Edits to a minibinder against antibiotic biosynthesis monooxygenase

The target was antibiotic biosynthesis monooxygenase from Pseudomonadota.

Target sequence: MSDQIEVVAVLQAKPGHEAALEAAAKACIAPTRAENGCISYVLHVDTNKAGKLVFIESWTDKPALDAHMQTAHFKTLAGQLEELVDGGASAVTIDVLKKIA

Starting binder sequence: SRERKEELRERFERQVENFIRDILEFAREVRSGGSISEKDIRDFFGFLRVMLKIMRQDFEAILADR

The two are predicted to dock like this:
Amino acid sequence: MSDQIEVVAVLQAKPGHEAALEAAAKACIAPTRAENGCISYVLHVDTNKAGKLVFIESWTDKPALDAHMQTAHFKTLAGQLEELVDGGASAVTIDVLKKIA
Amino acid sequence: SRERKEELRERFERQVENFIRDILEFAREVRSGGSISEKDIRDFFGFLRVMLKIMRQDFEAILADR
């Protein structure tokens, strides 16, 4: 609990790329859930905004999250973001959080 | 504390090493004669931009920690 990290990542698809972004994001799920230190890794769609995907994640500690970002499946998804995300890869928001209450 | 500062320096060095390793792995793929398209290059630099964003966020958060 004291070392546990929560992550919220928001990806907005470019118009016409909604299905492609969703497929790319889904491909990351099974391999990520198999990683040591992955507590949960869940992909959501915003019910009010077409093409807006949200990852809500929990990791045992920061080193576990760091290791995740070095995996082939993470790098594959991250590499696709420039083409698929509205505003490109730099428009993705990633919040790394610690629970305080 | 001195112990916390050493921890922060070690984490930053590891993040930098990982970033460099990713660049070198891509460069090795190019040298090995694999087919590398303009799309592959764009995707790789998109990936680097995301990683740099995360590295900066982590570094700033670590520096703000007392």

All structures and binding outcomes described here were computed, and none was measured.

Mutant 1. D22N and Q57L were predicted to be tolerated, performing about as well as the starting design. The edits removed a negative charge from the binder's first helix and put a hydrophobic side chain in place of an amide on its second. Neither design could be placed reliably on the target, so there were no contacts to compare. The starting design remained the reference.

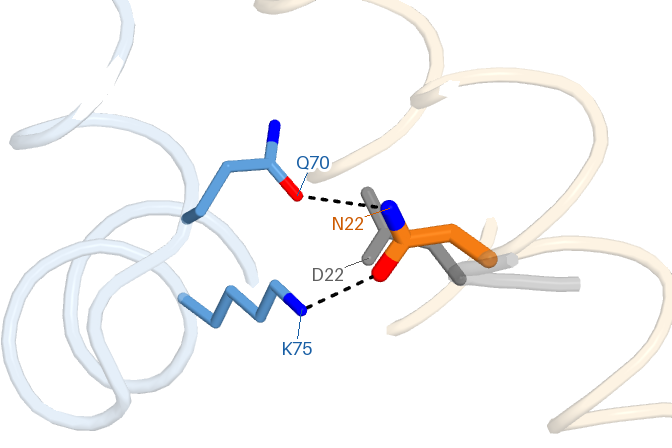
The D22N edit near target Q70 and K75, with the old side chain in gray, the new one in orange and target residues in blue. Throughout, dashed lines are the polar contacts of just the one model drawn; the text goes by what most predictions agree on, which may be fewer bonds.

Mutant 2. R11K, R21V and I54M made little difference in silico and were not kept. The first helix retained its charge at position 11 and lost one at 21, while the second exchanged a branched hydrophobic side chain for a more flexible one. The binding mode stayed unresolved.

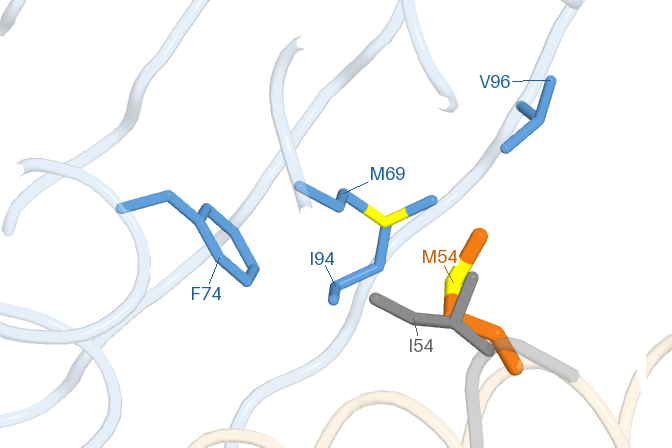
The I54M edit with target M69, F74, I94 and V96.

Mutant 3. With Q15Y, K39I and I54K, the binder was predicted to bind worse than the reference. The first helix gained an aromatic ring, and the second lost a lysine at one site and gained one at a hydrophobic position. Without a dependable complex, the loss could not be traced to any one edit.

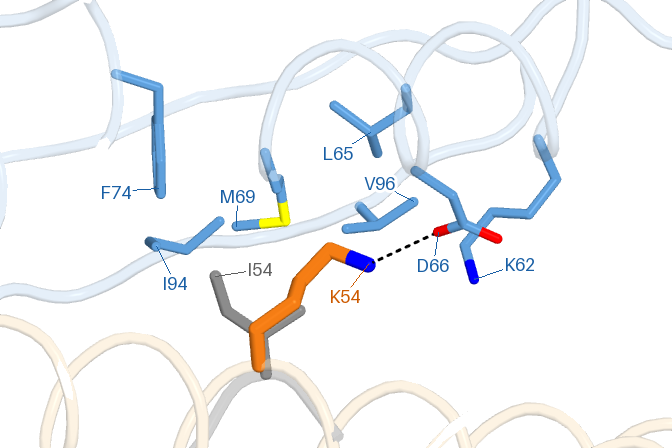
The I54K edit with target K62, L65, D66, M69, F74, I94 and V96.

Mutant 4. E25R and D58Q left predicted binding about where it was. They removed an acid from each helix and made the binder more positive, but this shift in charge produced no defined interface. The reference was unchanged.

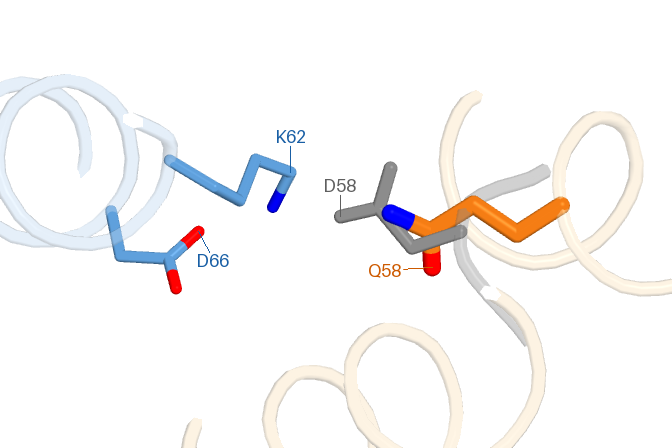
The D58Q edit with target K62 and D66.

Mutant 5. The calculation was indifferent to L24E, D43N and I54M. The first helix traded a leucine for an acid, and the second lost a charge and again received methionine at 54. The binder's position on the target remained uncertain, and the edits were dropped.

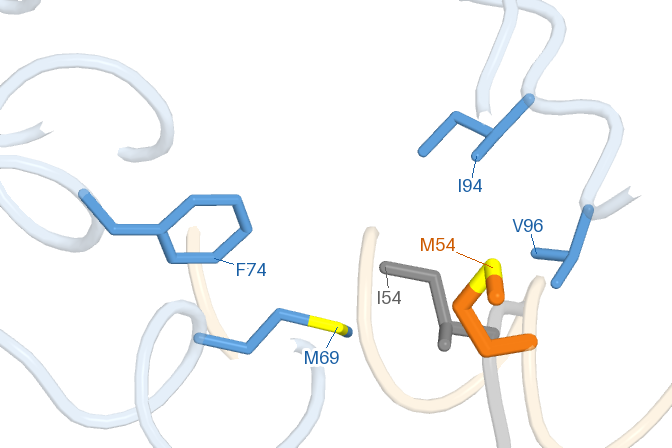
The I54M edit beside target M69, F74, I94 and V96.

Mutant 6. R49S and K53W underperformed in silico. Two long, positive side chains, a turn apart on the second helix, gave way to a small hydroxyl group and a bulky ring. No trustworthy contacts were available to explain the decline, and the reference stood.

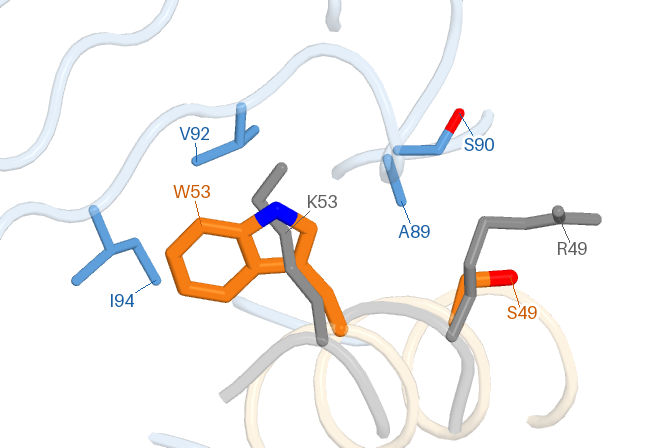
The K53W and R49S edits with target A89, S90, V92 and I94.

Mutant 7. N18D, D43K and V50I were predicted to be neutral. The first helix gained an acid, while the second had a charge reversed and a hydrophobic side chain enlarged by one carbon. The mutant still found no clear place on the target and was not carried forward.

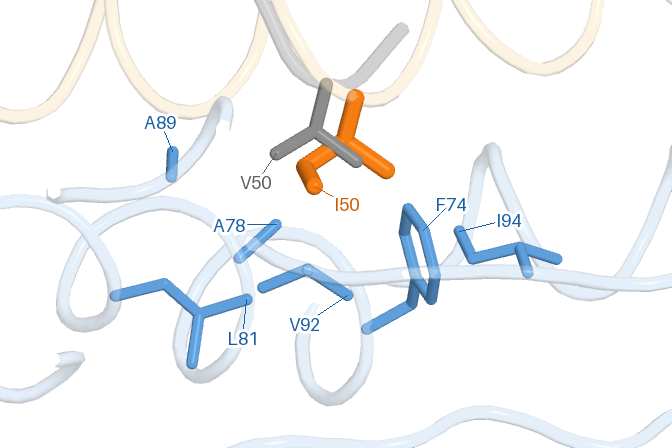
The V50I edit with target F74, A78, L81, A89, V92 and I94.

Mutant 8. E25L, K39Y and M51A were predicted to diminish binding. Two charged residues became largely hydrophobic, and a methionine on the second helix was cut back to a methyl group. With the complex still undefined, the cause was unclear, and the reference was retained.

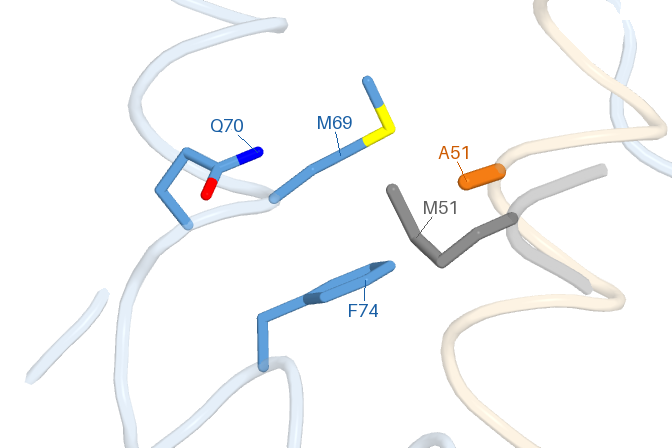
The M51A edit with target M69, Q70 and F74.

Mutant 9. D22T, K39E and D43L were disfavored by the calculation and discarded. Each helix lost an aspartate, and the charge near the start of the second helix was reversed. Again, no settled interface showed which change mattered.

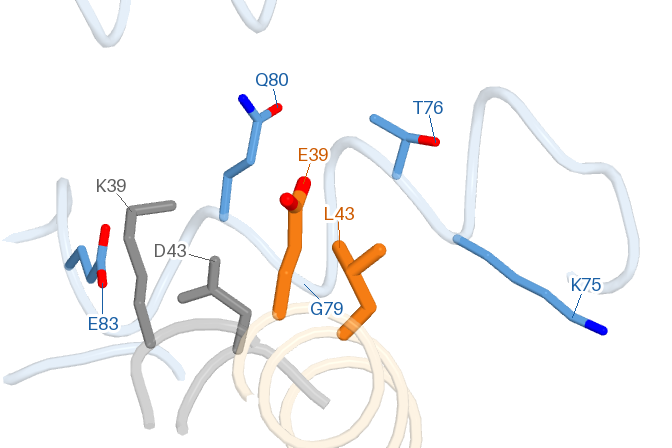
The D43L and K39E edits with target K75, T76, G79, Q80 and E83.

Mutant 10. For N18D and R21N, predicted binding roughly matched the reference. Both edits made the middle of the first helix more negative, and the binder remained without a convincing placement. The starting design was still the reference.

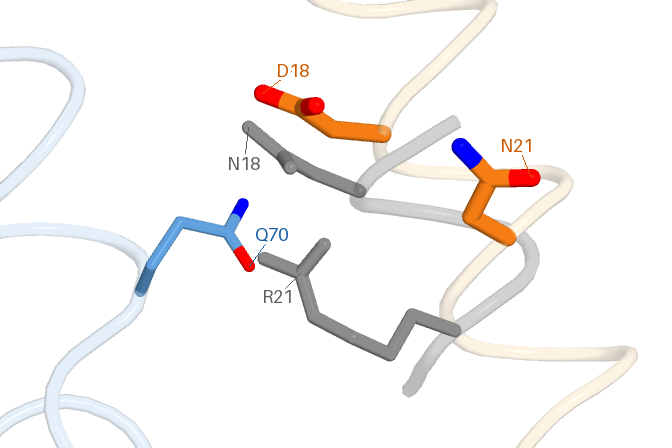
The N18D and R21N edits with target Q70.

Mutant 11. D43E, G46S and V50I were predicted to boost binding greatly, and this mutant became the reference. The binder now adopted a well-defined position, with all three edited residues of its second helix facing the target. E43 rested against target G79. S46 hydrogen-bonded to the backbone of target A78 and E82 and lay against G79 and E82. I50 settled among the hydrophobic side chains of target A78, L81, A89 and V92.

A small hydrogen-bonding residue one turn from a hydrophobic anchor plausibly fixed the helix in place, and replacing glycine may also have steadied it. No edit could be credited alone. V50I had been present in mutant 7 without a gain, so any benefit from it apparently depended on the accompanying residues.

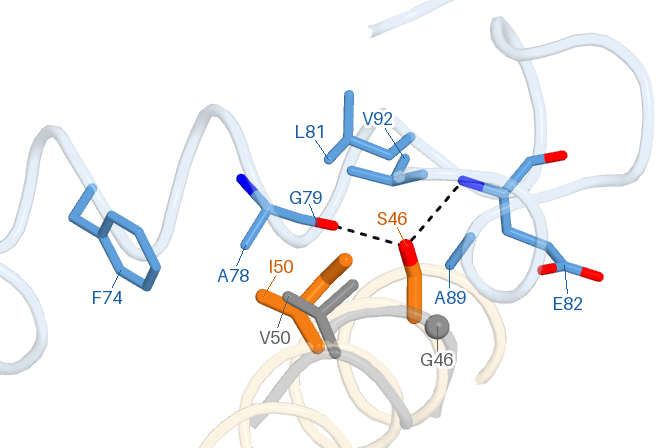
The V50I and G46S edits with target F74, A78, G79, L81, E82, A89 and V92.

Mutant 12. R11N and I54M outperformed the reference by a wide margin in silico, and both were carried forward. On the first helix, R11 had pressed against target K62, bringing two positive charges together. N11 kept the contact without the repulsion. On the second helix, M54 touched target M69 and I94, as I54 had. Binder R14 gained contacts with target P63 and D66, though it also came near the like charge of K62. Binder Q15 lost its hydrogen bond to target D66, and binder I50 and M51 lost contact with target A78 and F74, respectively.

Charge relief and a better methionine fit were both possible explanations. I54M had brought no gain in mutants 2 and 5, but those lacked a defined interface and could not separate the two.

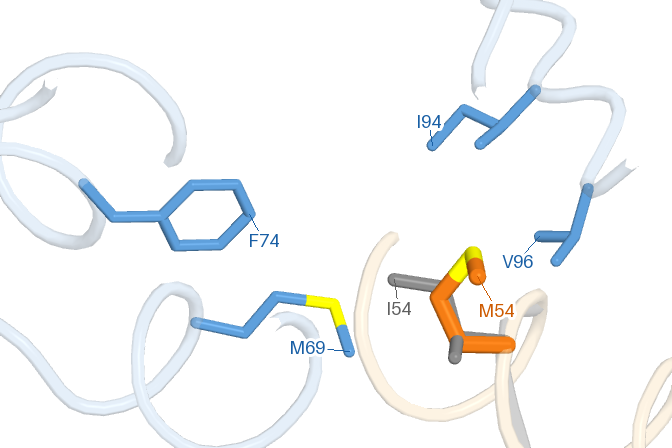
The I54M edit among target M69, F74, I94 and V96.

Mutant 13. R14E, S46G and F47Y were predicted to be severely damaging and were not kept. R14 had formed a salt bridge with target D66 and leaned on P63 and D66, whereas E14 held no lasting contact, perhaps because D66 repelled it. G46 only grazed target A78, E82 and A89, without the backbone hydrogen bonds of S46. Y47 lay against target F74, K75 and A78, just as F47 had. Binder N11 also lost contact with target K62, and binder D22 lost a hydrogen bond to target Q70. The missing polar anchors on both helices seemed the likeliest cause, although a cost from the tyrosine hydroxyl could not be excluded.

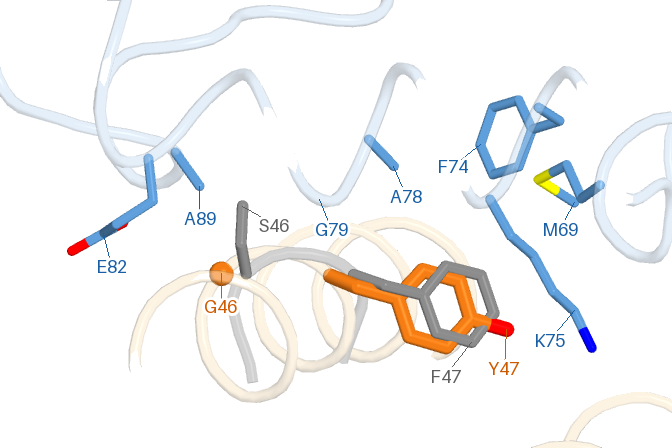
The F47Y and S46G edits with target M69, F74, K75, A78, G79, E82 and A89.

Mutant 14. Q15S, F45I and Q57N were favored by the calculation, giving a new reference. On the first helix, S15 gave up the contact that Q15 had made with target D66. On the second, neither F45 nor I45 engaged the target consistently, and the shorter N57 preserved the hydrogen bond from Q57 to the backbone of target I94, a strand residue. The new interaction was a salt bridge between unedited binder R49 and target E82. A small adjustment of the helix may have allowed it, but the contacts did not reveal which edit was responsible.

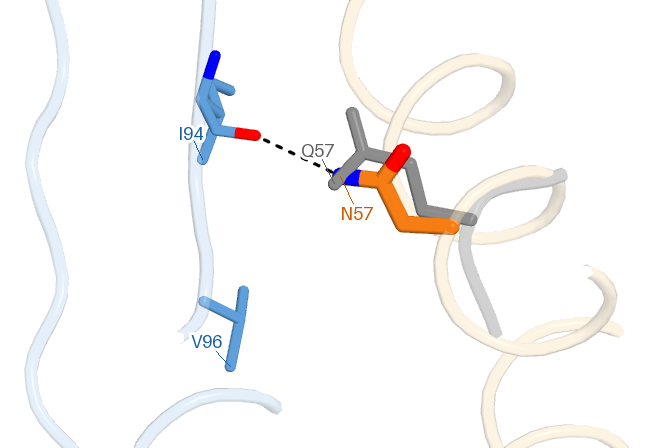
The Q57N edit with target I94 and V96.

Mutant 15. With F47L, I50S and D58N, the binder was predicted to bind far worse, and it no longer held a reliable position. F47 had covered target F74, K75 and A78, while I50 had nestled against target F74, A78, L81, A89 and V92. D58 had formed a salt bridge with target K62, despite sitting near the negative D66. Shrinking the aromatic residue and putting a small polar group into a hydrophobic patch probably undermined the center of the interface, and neutralizing D58 may have added to the loss. The reference was retained.

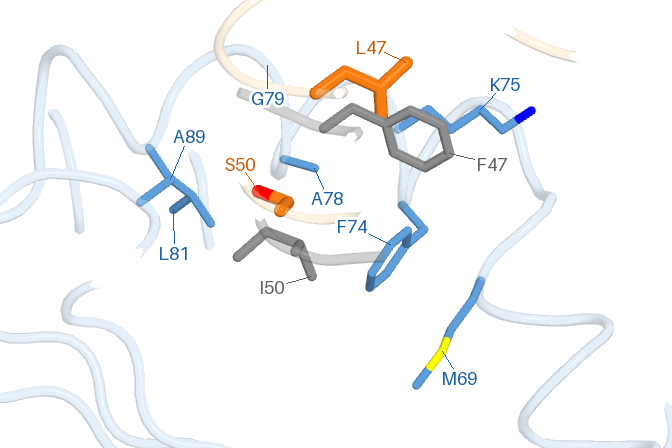
The I50S and F47L edits with target M69, F74, K75, A78, G79, L81 and A89.

Mutant 16. R4E, E6R and F44A underperformed the reference in silico and were dropped. R4, near the start of the first helix, had been close to the like charge of target K98, and E4 made no persistent contact. Positions 6 and 44 had none before or after. Binder R14 also ceased to lie close to target K62. Losing two unfavorable charge pairings did not explain a decline. F44A may have weakened packing within the binder, but this was not tested separately.

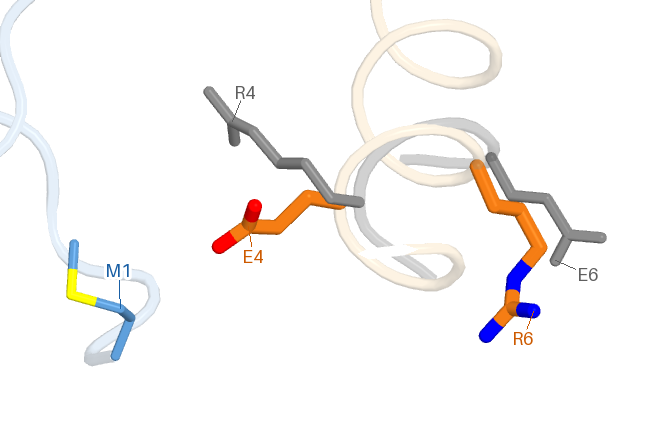
The R4E and E6R edits with target M1.

Mutant 14 was the best design overall and was predicted to bind far better than the start. It carried R11N, Q15S, D43E, F45I, G46S, V50I, I54M and Q57N.

Final binder sequence: SRERKEELRENFERSVENFIRDILEFAREVRSGGSISEKDIREFISFLRIMLKMMRNDFEAILADR

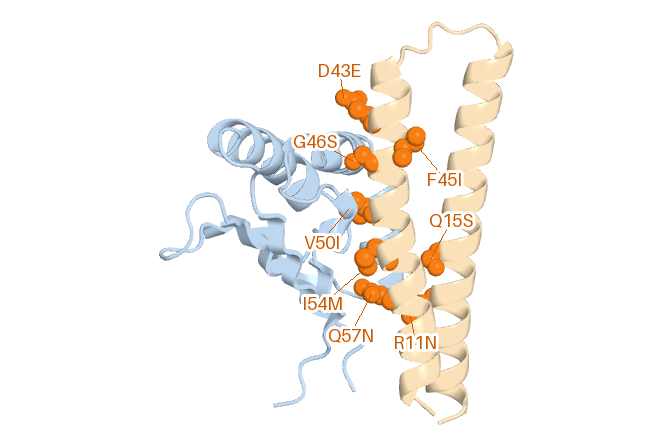
The whole final complex, with the target in pale blue, the binder in pale orange and side chains that differ from the start as orange spheres.

The predictions favored a hydrophobic stripe along the binder's second helix: an aromatic F47 against target F74, K75 and A78, a branched I50 reaching target L81, A89 and V92, and M51 and M54 against target M69, with M54 also meeting I94. Polar residues bordered it. A small hydroxyl group at 46 bonded to the backbone of target A78 and E82, while binder K53 and N57 bonded to the target backbone at S90, V92 and I94.

The favored design also paired complementary charges, with binder R14, D22, R49 and D58 facing target D66, K75, E82 and K62, respectively. It had a neutral residue at 11 beside target K62, and binder R21 and D22 hydrogen-bonded to target Q70. Because edits came in groups, these preferences were inferred. The predictions argued against shrinking or polarizing the stripe, returning to glycine at 46, placing an acid at 14, or assuming that residues without target contacts could be changed freely.